# Designing a minibinder for a Bacteroidales sorting domain

The target is a secretion system C-terminal sorting domain-containing protein from a Bacteroidales bacterium.

Target sequence: MAKLYQNSPNPFKTETKIRFEIPQLVNSARLYICNMTGTLLKSIAINQRGPGNVIINANEFNSGMYLYSLVNDGKIIDTKQMLLTE

Starting binder sequence: DVLSYEEMIKKIEELIEKGKKEAEKLKDDLELFEQLFQAIKALYGAKFKISNAYESGKVSNEKKYEYYKEMMKIFRENMKEFRKLYKEKNQ

Here is the predicted structure of the unmutated complex.
């Protein structure tokens, strides 16, 4: 069963880990990071199946609120927010 | 005229679920999928912005409704672009 977890730490200052679970039969999996109006900032192809994670480095973004979404084969699994503090 | 917090969130969530079901039907047309997904992402932005304002306890319902209207305008603009693209591809 597909799962997107809340990033940890949250808020984060230097880096955060976004964990997920992606079924073995999924052909295409991507994690999207966007701002609060939905503008795409980063798109990450995920080759991992089963439990996995990605590390997001704070130096890629200004402080503020962001959204991240897991999409598997056109299905939007979940969307969560994260807070980057200075 | 001014929606309550619960009414704002309920409407946003209804639109998100409807959009997600439509997006799933578009998995084989990346261009259409991504255009619809742009609109859905704006809805998520609206949901979290308004819920964060509510949880803060420092934002009036009228101000939250201003956020709601602004974000719904962005959503509608993205849906207009999606419908235009859909029409072009399916006529």

All structures and binding effects described here are computed predictions, not measurements.

## Around target I76 and T37

Q: In the binder's first helix, K20 rests against target I76. What does K20W do?

A: It is predicted to impair binding severely, and the starting design remains the parent, the best design so far. The variant cannot be placed reliably on the target. A rigid indole may not fit where a flexible lysine does.

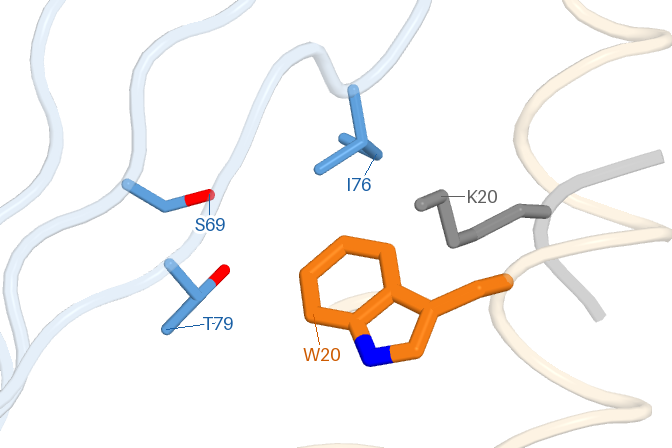
K20W beside target S69, I76 and T79, with the old side chain in gray, the new one in orange and target residues in blue. Only one of the repeated predictions is pictured each time, with dashes for its possible hydrogen bonds; the text follows the consensus of the predictions, so the two can differ.

Q: Binder I74, in helix 3, contacts T37 in a target loop. How does I74A fare?

A: This variant is predicted to bind more tightly and becomes the parent. Alanine still touches T37. Binder Q38 loses a backbone hydrogen bond to target G38, but binder F33, E34 and F37 gain contacts with target Y32, L40 and C34, respectively. The smaller side chain may let the helices settle closer.

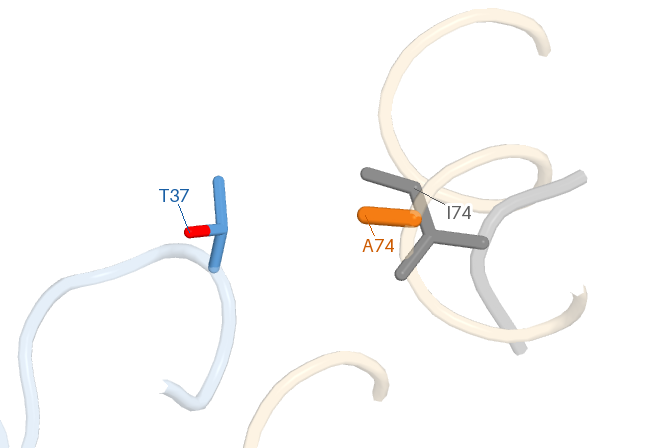
I74A beside target T37.

## Helix 2 near target L40 and Y32

Q: Binder Q38 lies against target G38 and L40 and hydrogen-bonds to the L40 backbone. What follows from Q38E?

A: Predicted binding is much weaker, so the parent stays. Glutamate only grazes G38, and binder contacts with target D73 and Y32 are lost too. A negative charge may be poorly tolerated beside backbone carbonyls and a leucine.

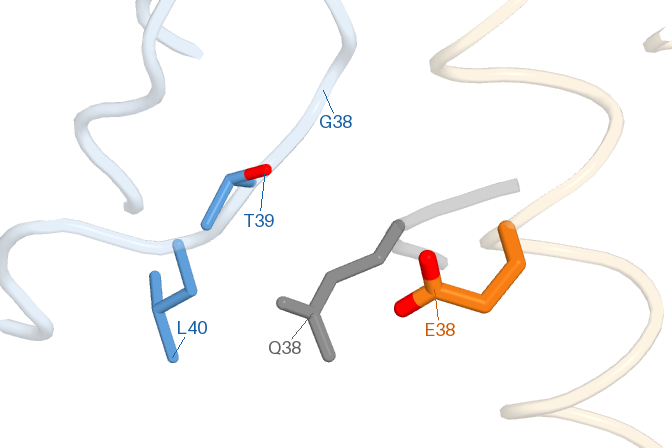
Q38E with target G38, T39 and L40.

Q: Binder F37 sits among target Y32, C34, S69, V71 and I76. What is the effect of F37Y?

A: The substitution is predicted to impair binding greatly and is dropped. No dependable bound arrangement emerges. This largely nonpolar patch probably lacks room or a partner for the added hydroxyl.

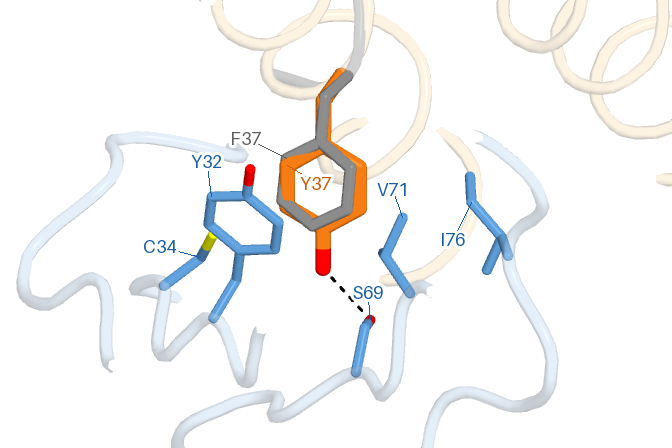
F37Y among target Y32, C34, S69, V71 and I76.

Q: Binder L30 only brushes target R30 and Y32. What happens with L30F?

A: The variant is predicted to bind far more weakly, leaving the parent in place. Phenylalanine makes no lasting contact with the target, while binder F33 and E34 both lose hold of Y32. The larger ring may unsettle this end of the helix.

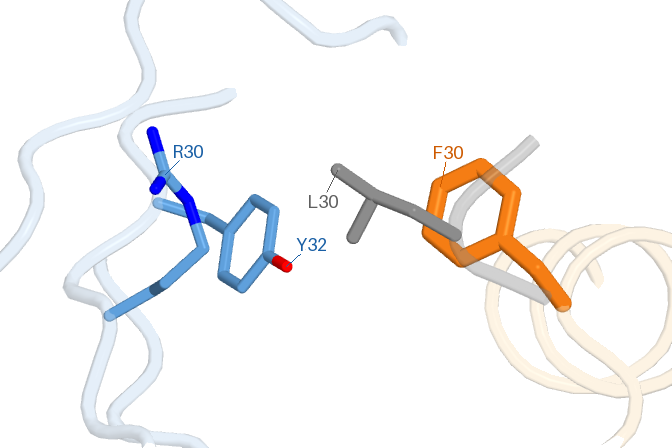
L30F near target R30 and Y32.

Q: Binder F33 meets target Y32, V71 and G74. How does F33Y compare?

A: It is predicted to impair binding sharply and is not kept. The modelled complex is too uncertain to show contacts, so why this parent tolerates the hydroxyl so poorly is unclear.

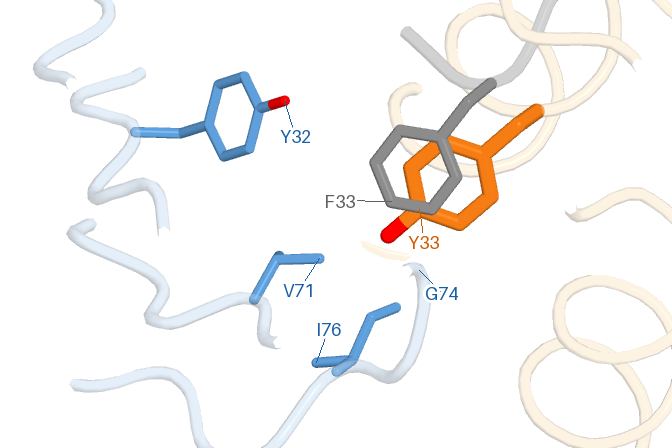
F33Y with target Y32, V71, G74 and I76.

## The target's M36–G38 loop and nearby strands

Q: Binder N78, in helix 3, makes only glancing contact with target T37. What does N78H change?

A: It is predicted to improve binding and is carried forward. Histidine hydrogen-bonds to the T37 backbone, although binder K41 no longer lies against target T79. The ring probably reaches a backbone group that asparagine cannot engage well.

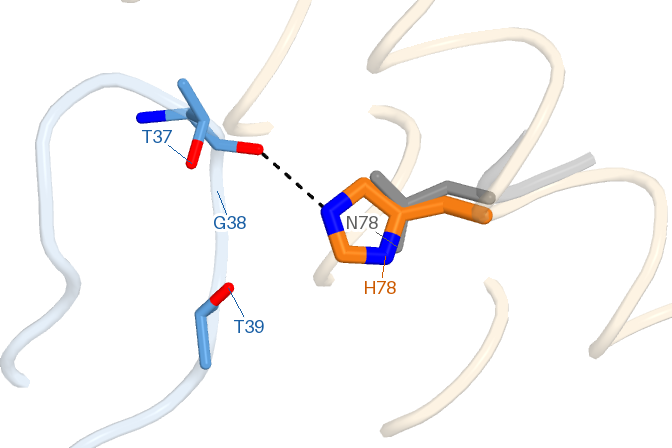
N78H beside target T37, G38 and T39.

Q: Binder A42 skims target M36, T37 and G38, while binder F48 covers target L67, T79 and Q81. What do A42N and F48Q do together?

A: The pair is predicted to bind much more weakly and is set aside. N42 touches T37 and hydrogen-bonds to its backbone. Q48 contacts target M36 and hydrogen-bonds to Q81, but leaves L67 and T79. Lost ring packing or crowding at the loop could be responsible; this variant cannot separate them.

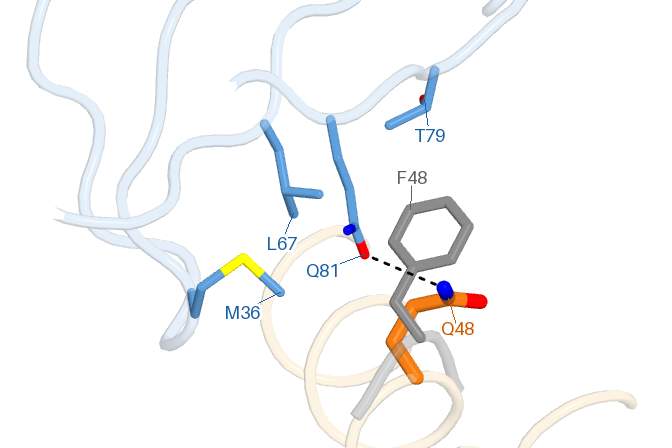
F48Q with target M36, L67, T79 and Q81.

Q: Binder K41 contacts target C34 and G38 and hydrogen-bonds to target S69 and T79. What comes of combining K41W with A42Y, at the alanine that skims the loop?

A: Together they are predicted to impair binding heavily, and neither is kept. W41 spreads over target C34, G38, L67, Y68, S69 and T79, while Y42 meets T37 and G38 and hydrogen-bonds to the T37 backbone. However, binder E34, F37 and Q38 lose contacts. The bulky rings may prop the helix away, though neither can be blamed individually.

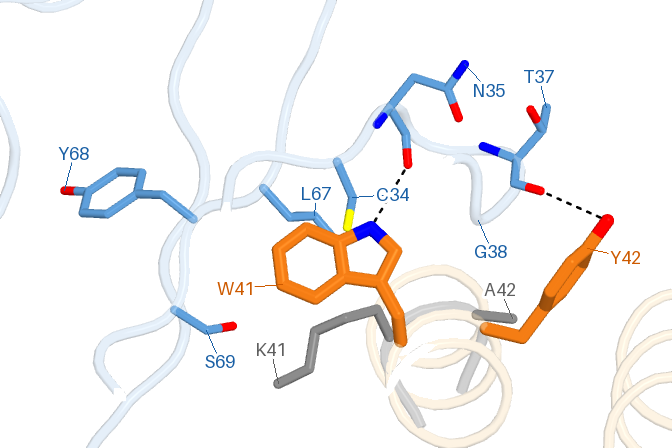
K41W and A42Y with target C34, N35, T37, G38, L67, Y68 and S69.

Q: Farther along helix 2, binder N52 lightly touches target Q81. How does N52V fare?

A: A large drop in binding is predicted, so the parent stands. Valine has no persistent target contact. Binder F48 exchanges target T79 for M36, and binder K41 loses target G38. Valine cannot offer Q81 a side-chain hydrogen bond and is a poor helix former, and either could matter.

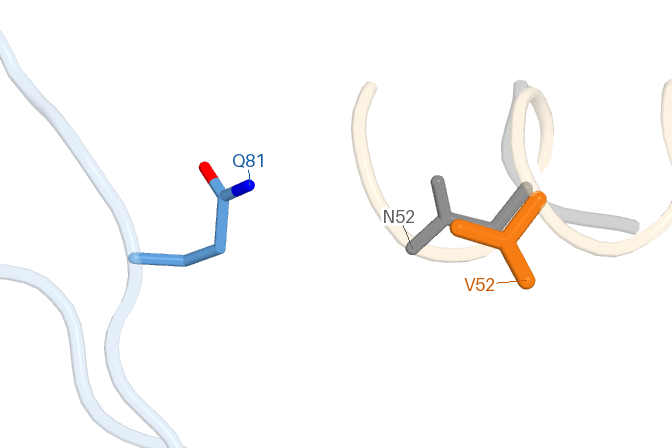
N52V near target Q81.

Q: Binder K41 lies by target C34 and G38, hydrogen-bonding to S69 and T79, and binder M71 rests on target T37. What about K41M with M71N?

A: This variant is predicted to bind more tightly, and both substitutions enter the parent. M41 fits against target C34, G38, L67, S69 and T79, and N71 hydrogen-bonds to the target M36 backbone. Binder K49 also reaches M36, while binder F37 loses C34. Methionine may spare the cost of burying a charge, and asparagine may secure the loop, but their separate contributions are unknown.

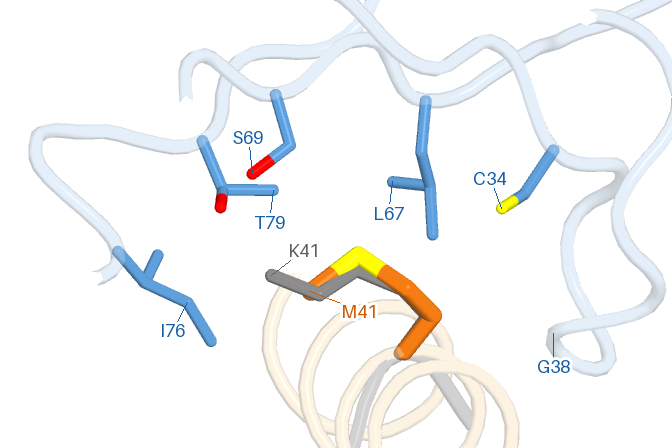
K41M among target C34, G38, L67, S69, I76 and T79.

## Along helix 2, from target V71 to Q81

Q: Binder F33 still contacts target Y32, V71 and G74. What does F33Y do in the present parent?

A: Predicted binding is essentially unchanged, and phenylalanine stays. Tyrosine keeps V71 and G74, loses Y32 and hydrogen-bonds to the G74 backbone. The same substitution was very damaging before N78H, K41M and M71N, so firmer anchoring elsewhere may now accommodate it.

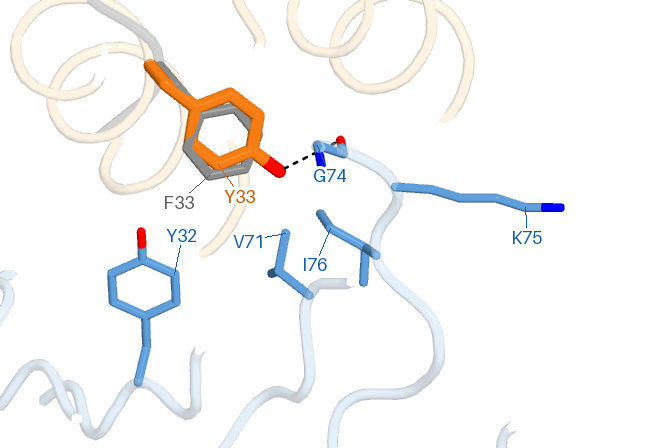
F33Y with target Y32, V71, G74, K75 and I76.

Q: Binder E34 forms a salt bridge with target R30, hydrogen-bonds to target Y32, and touches Y32 and L40. What follows from E34D?

A: The variant is predicted to bind about as tightly as the parent, which is retained. The shorter aspartate loses the salt bridge but preserves the other interactions, suggesting that the bridge adds little.

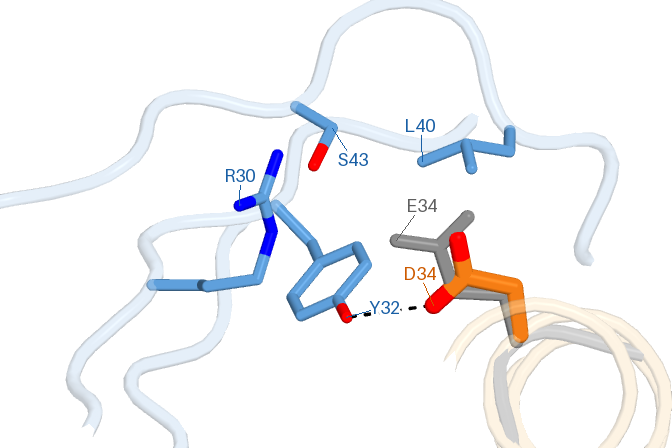
E34D near target R30, Y32, L40 and S43.

Q: Binder F48 lies across target L67, T79, K80 and Q81. What is the effect of F48H?

A: Little change in binding is predicted, and F48 remains. Histidine keeps L67 and Q81, gives up T79 and K80, and gains a hydrogen bond to Q81. That bond may offset the lost packing. Unlike the earlier glutamine, histidine retains both a ring and the L67 contact.

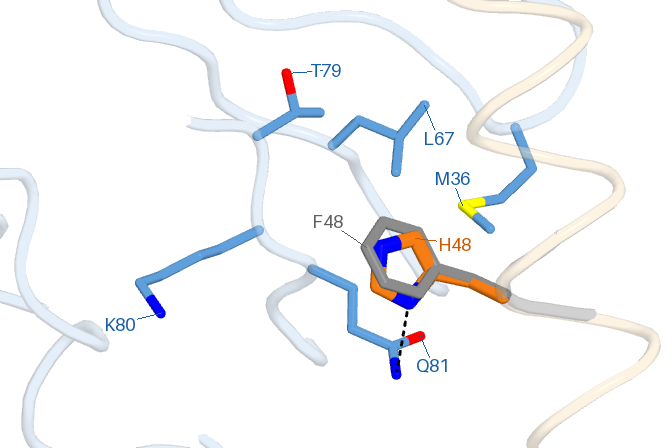
F48H with target M36, L67, T79, K80 and Q81.

Q: Binder Q38 touches target G38 and L40, with a hydrogen bond to the L40 backbone. How does Q38F compare?

A: It is predicted to leave binding much the same and is not adopted. Phenylalanine contacts L40 without the hydrogen bond, while binder F33 loses target Y32 and binder M41 loses target G38. Nonpolar contact apparently compensates, which points to charge as the likelier problem with Q38E.

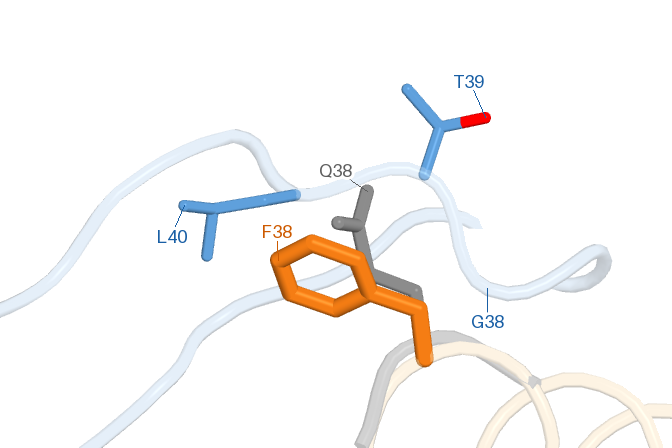
Q38F beside target G38, T39 and L40.

Q: Binder K49 leans on target M36, and binder N52 hydrogen-bonds to target Q81. What do K49M and N52Q do together?

A: The pair makes no clear difference to predicted binding, so the parent is unchanged. M49 still meets M36, and Q52 still hydrogen-bonds to Q81. Each replacement seems to do its predecessor's job.

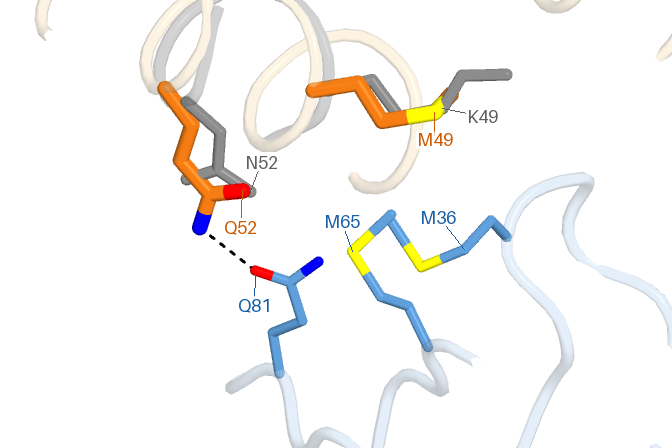
N52Q and K49M with target M36, M65 and Q81.

## The whole interface

The best design carries K41M, M71N, I74A and N78H. It is predicted to bind far more tightly than the starting design, with a confidently modelled interface.

Final binder sequence: DVLSYEEMIKKIEELIEKGKKEAEKLKDDLELFEQLFQAIMALYGAKFKISNAYESGKVSNEKKYEYYKENMKAFREHMKEFRKLYKEKNQ

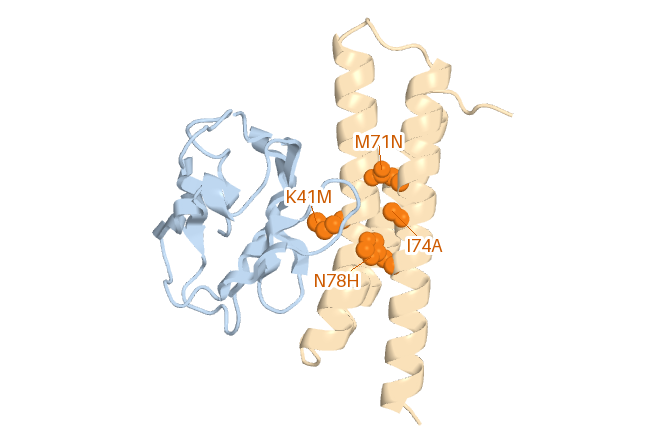
The final complex, with the target in pale blue, the binder in pale orange and side chains that differ from the start as orange spheres.

The predictions favor a largely nonpolar face on binder helix 2 against the target's strands. F37 covers target Y32, S69, V71 and I76, flanked by binder F33 and I40. Flexible, uncharged M41 lies between target C34 and L67, and binder Y44 and F48 continue across target T79. Histidine also serves at binder position 48.

At the target's M36–T37 loop, they favor a small residue at binder position 74 and hydrogen bonds to the backbone from H78 and N71, the latter assessed only together with M41. Elsewhere on the binder, position 38 suits an uncharged residue touching target L40, position 34 accepts either acid facing target Y32, and position 52 suits an amide facing target Q81.

The binder substitutions they disfavor are bulky aromatics at 20 and 30, tyrosine at 37, glutamate at 38 and valine at 52. Tyrosine at 33 is risky, depending on the parent. Both variants that enlarge A42 are predicted to bind much more weakly, but each carries another substitution, so keeping that position small is only a precaution.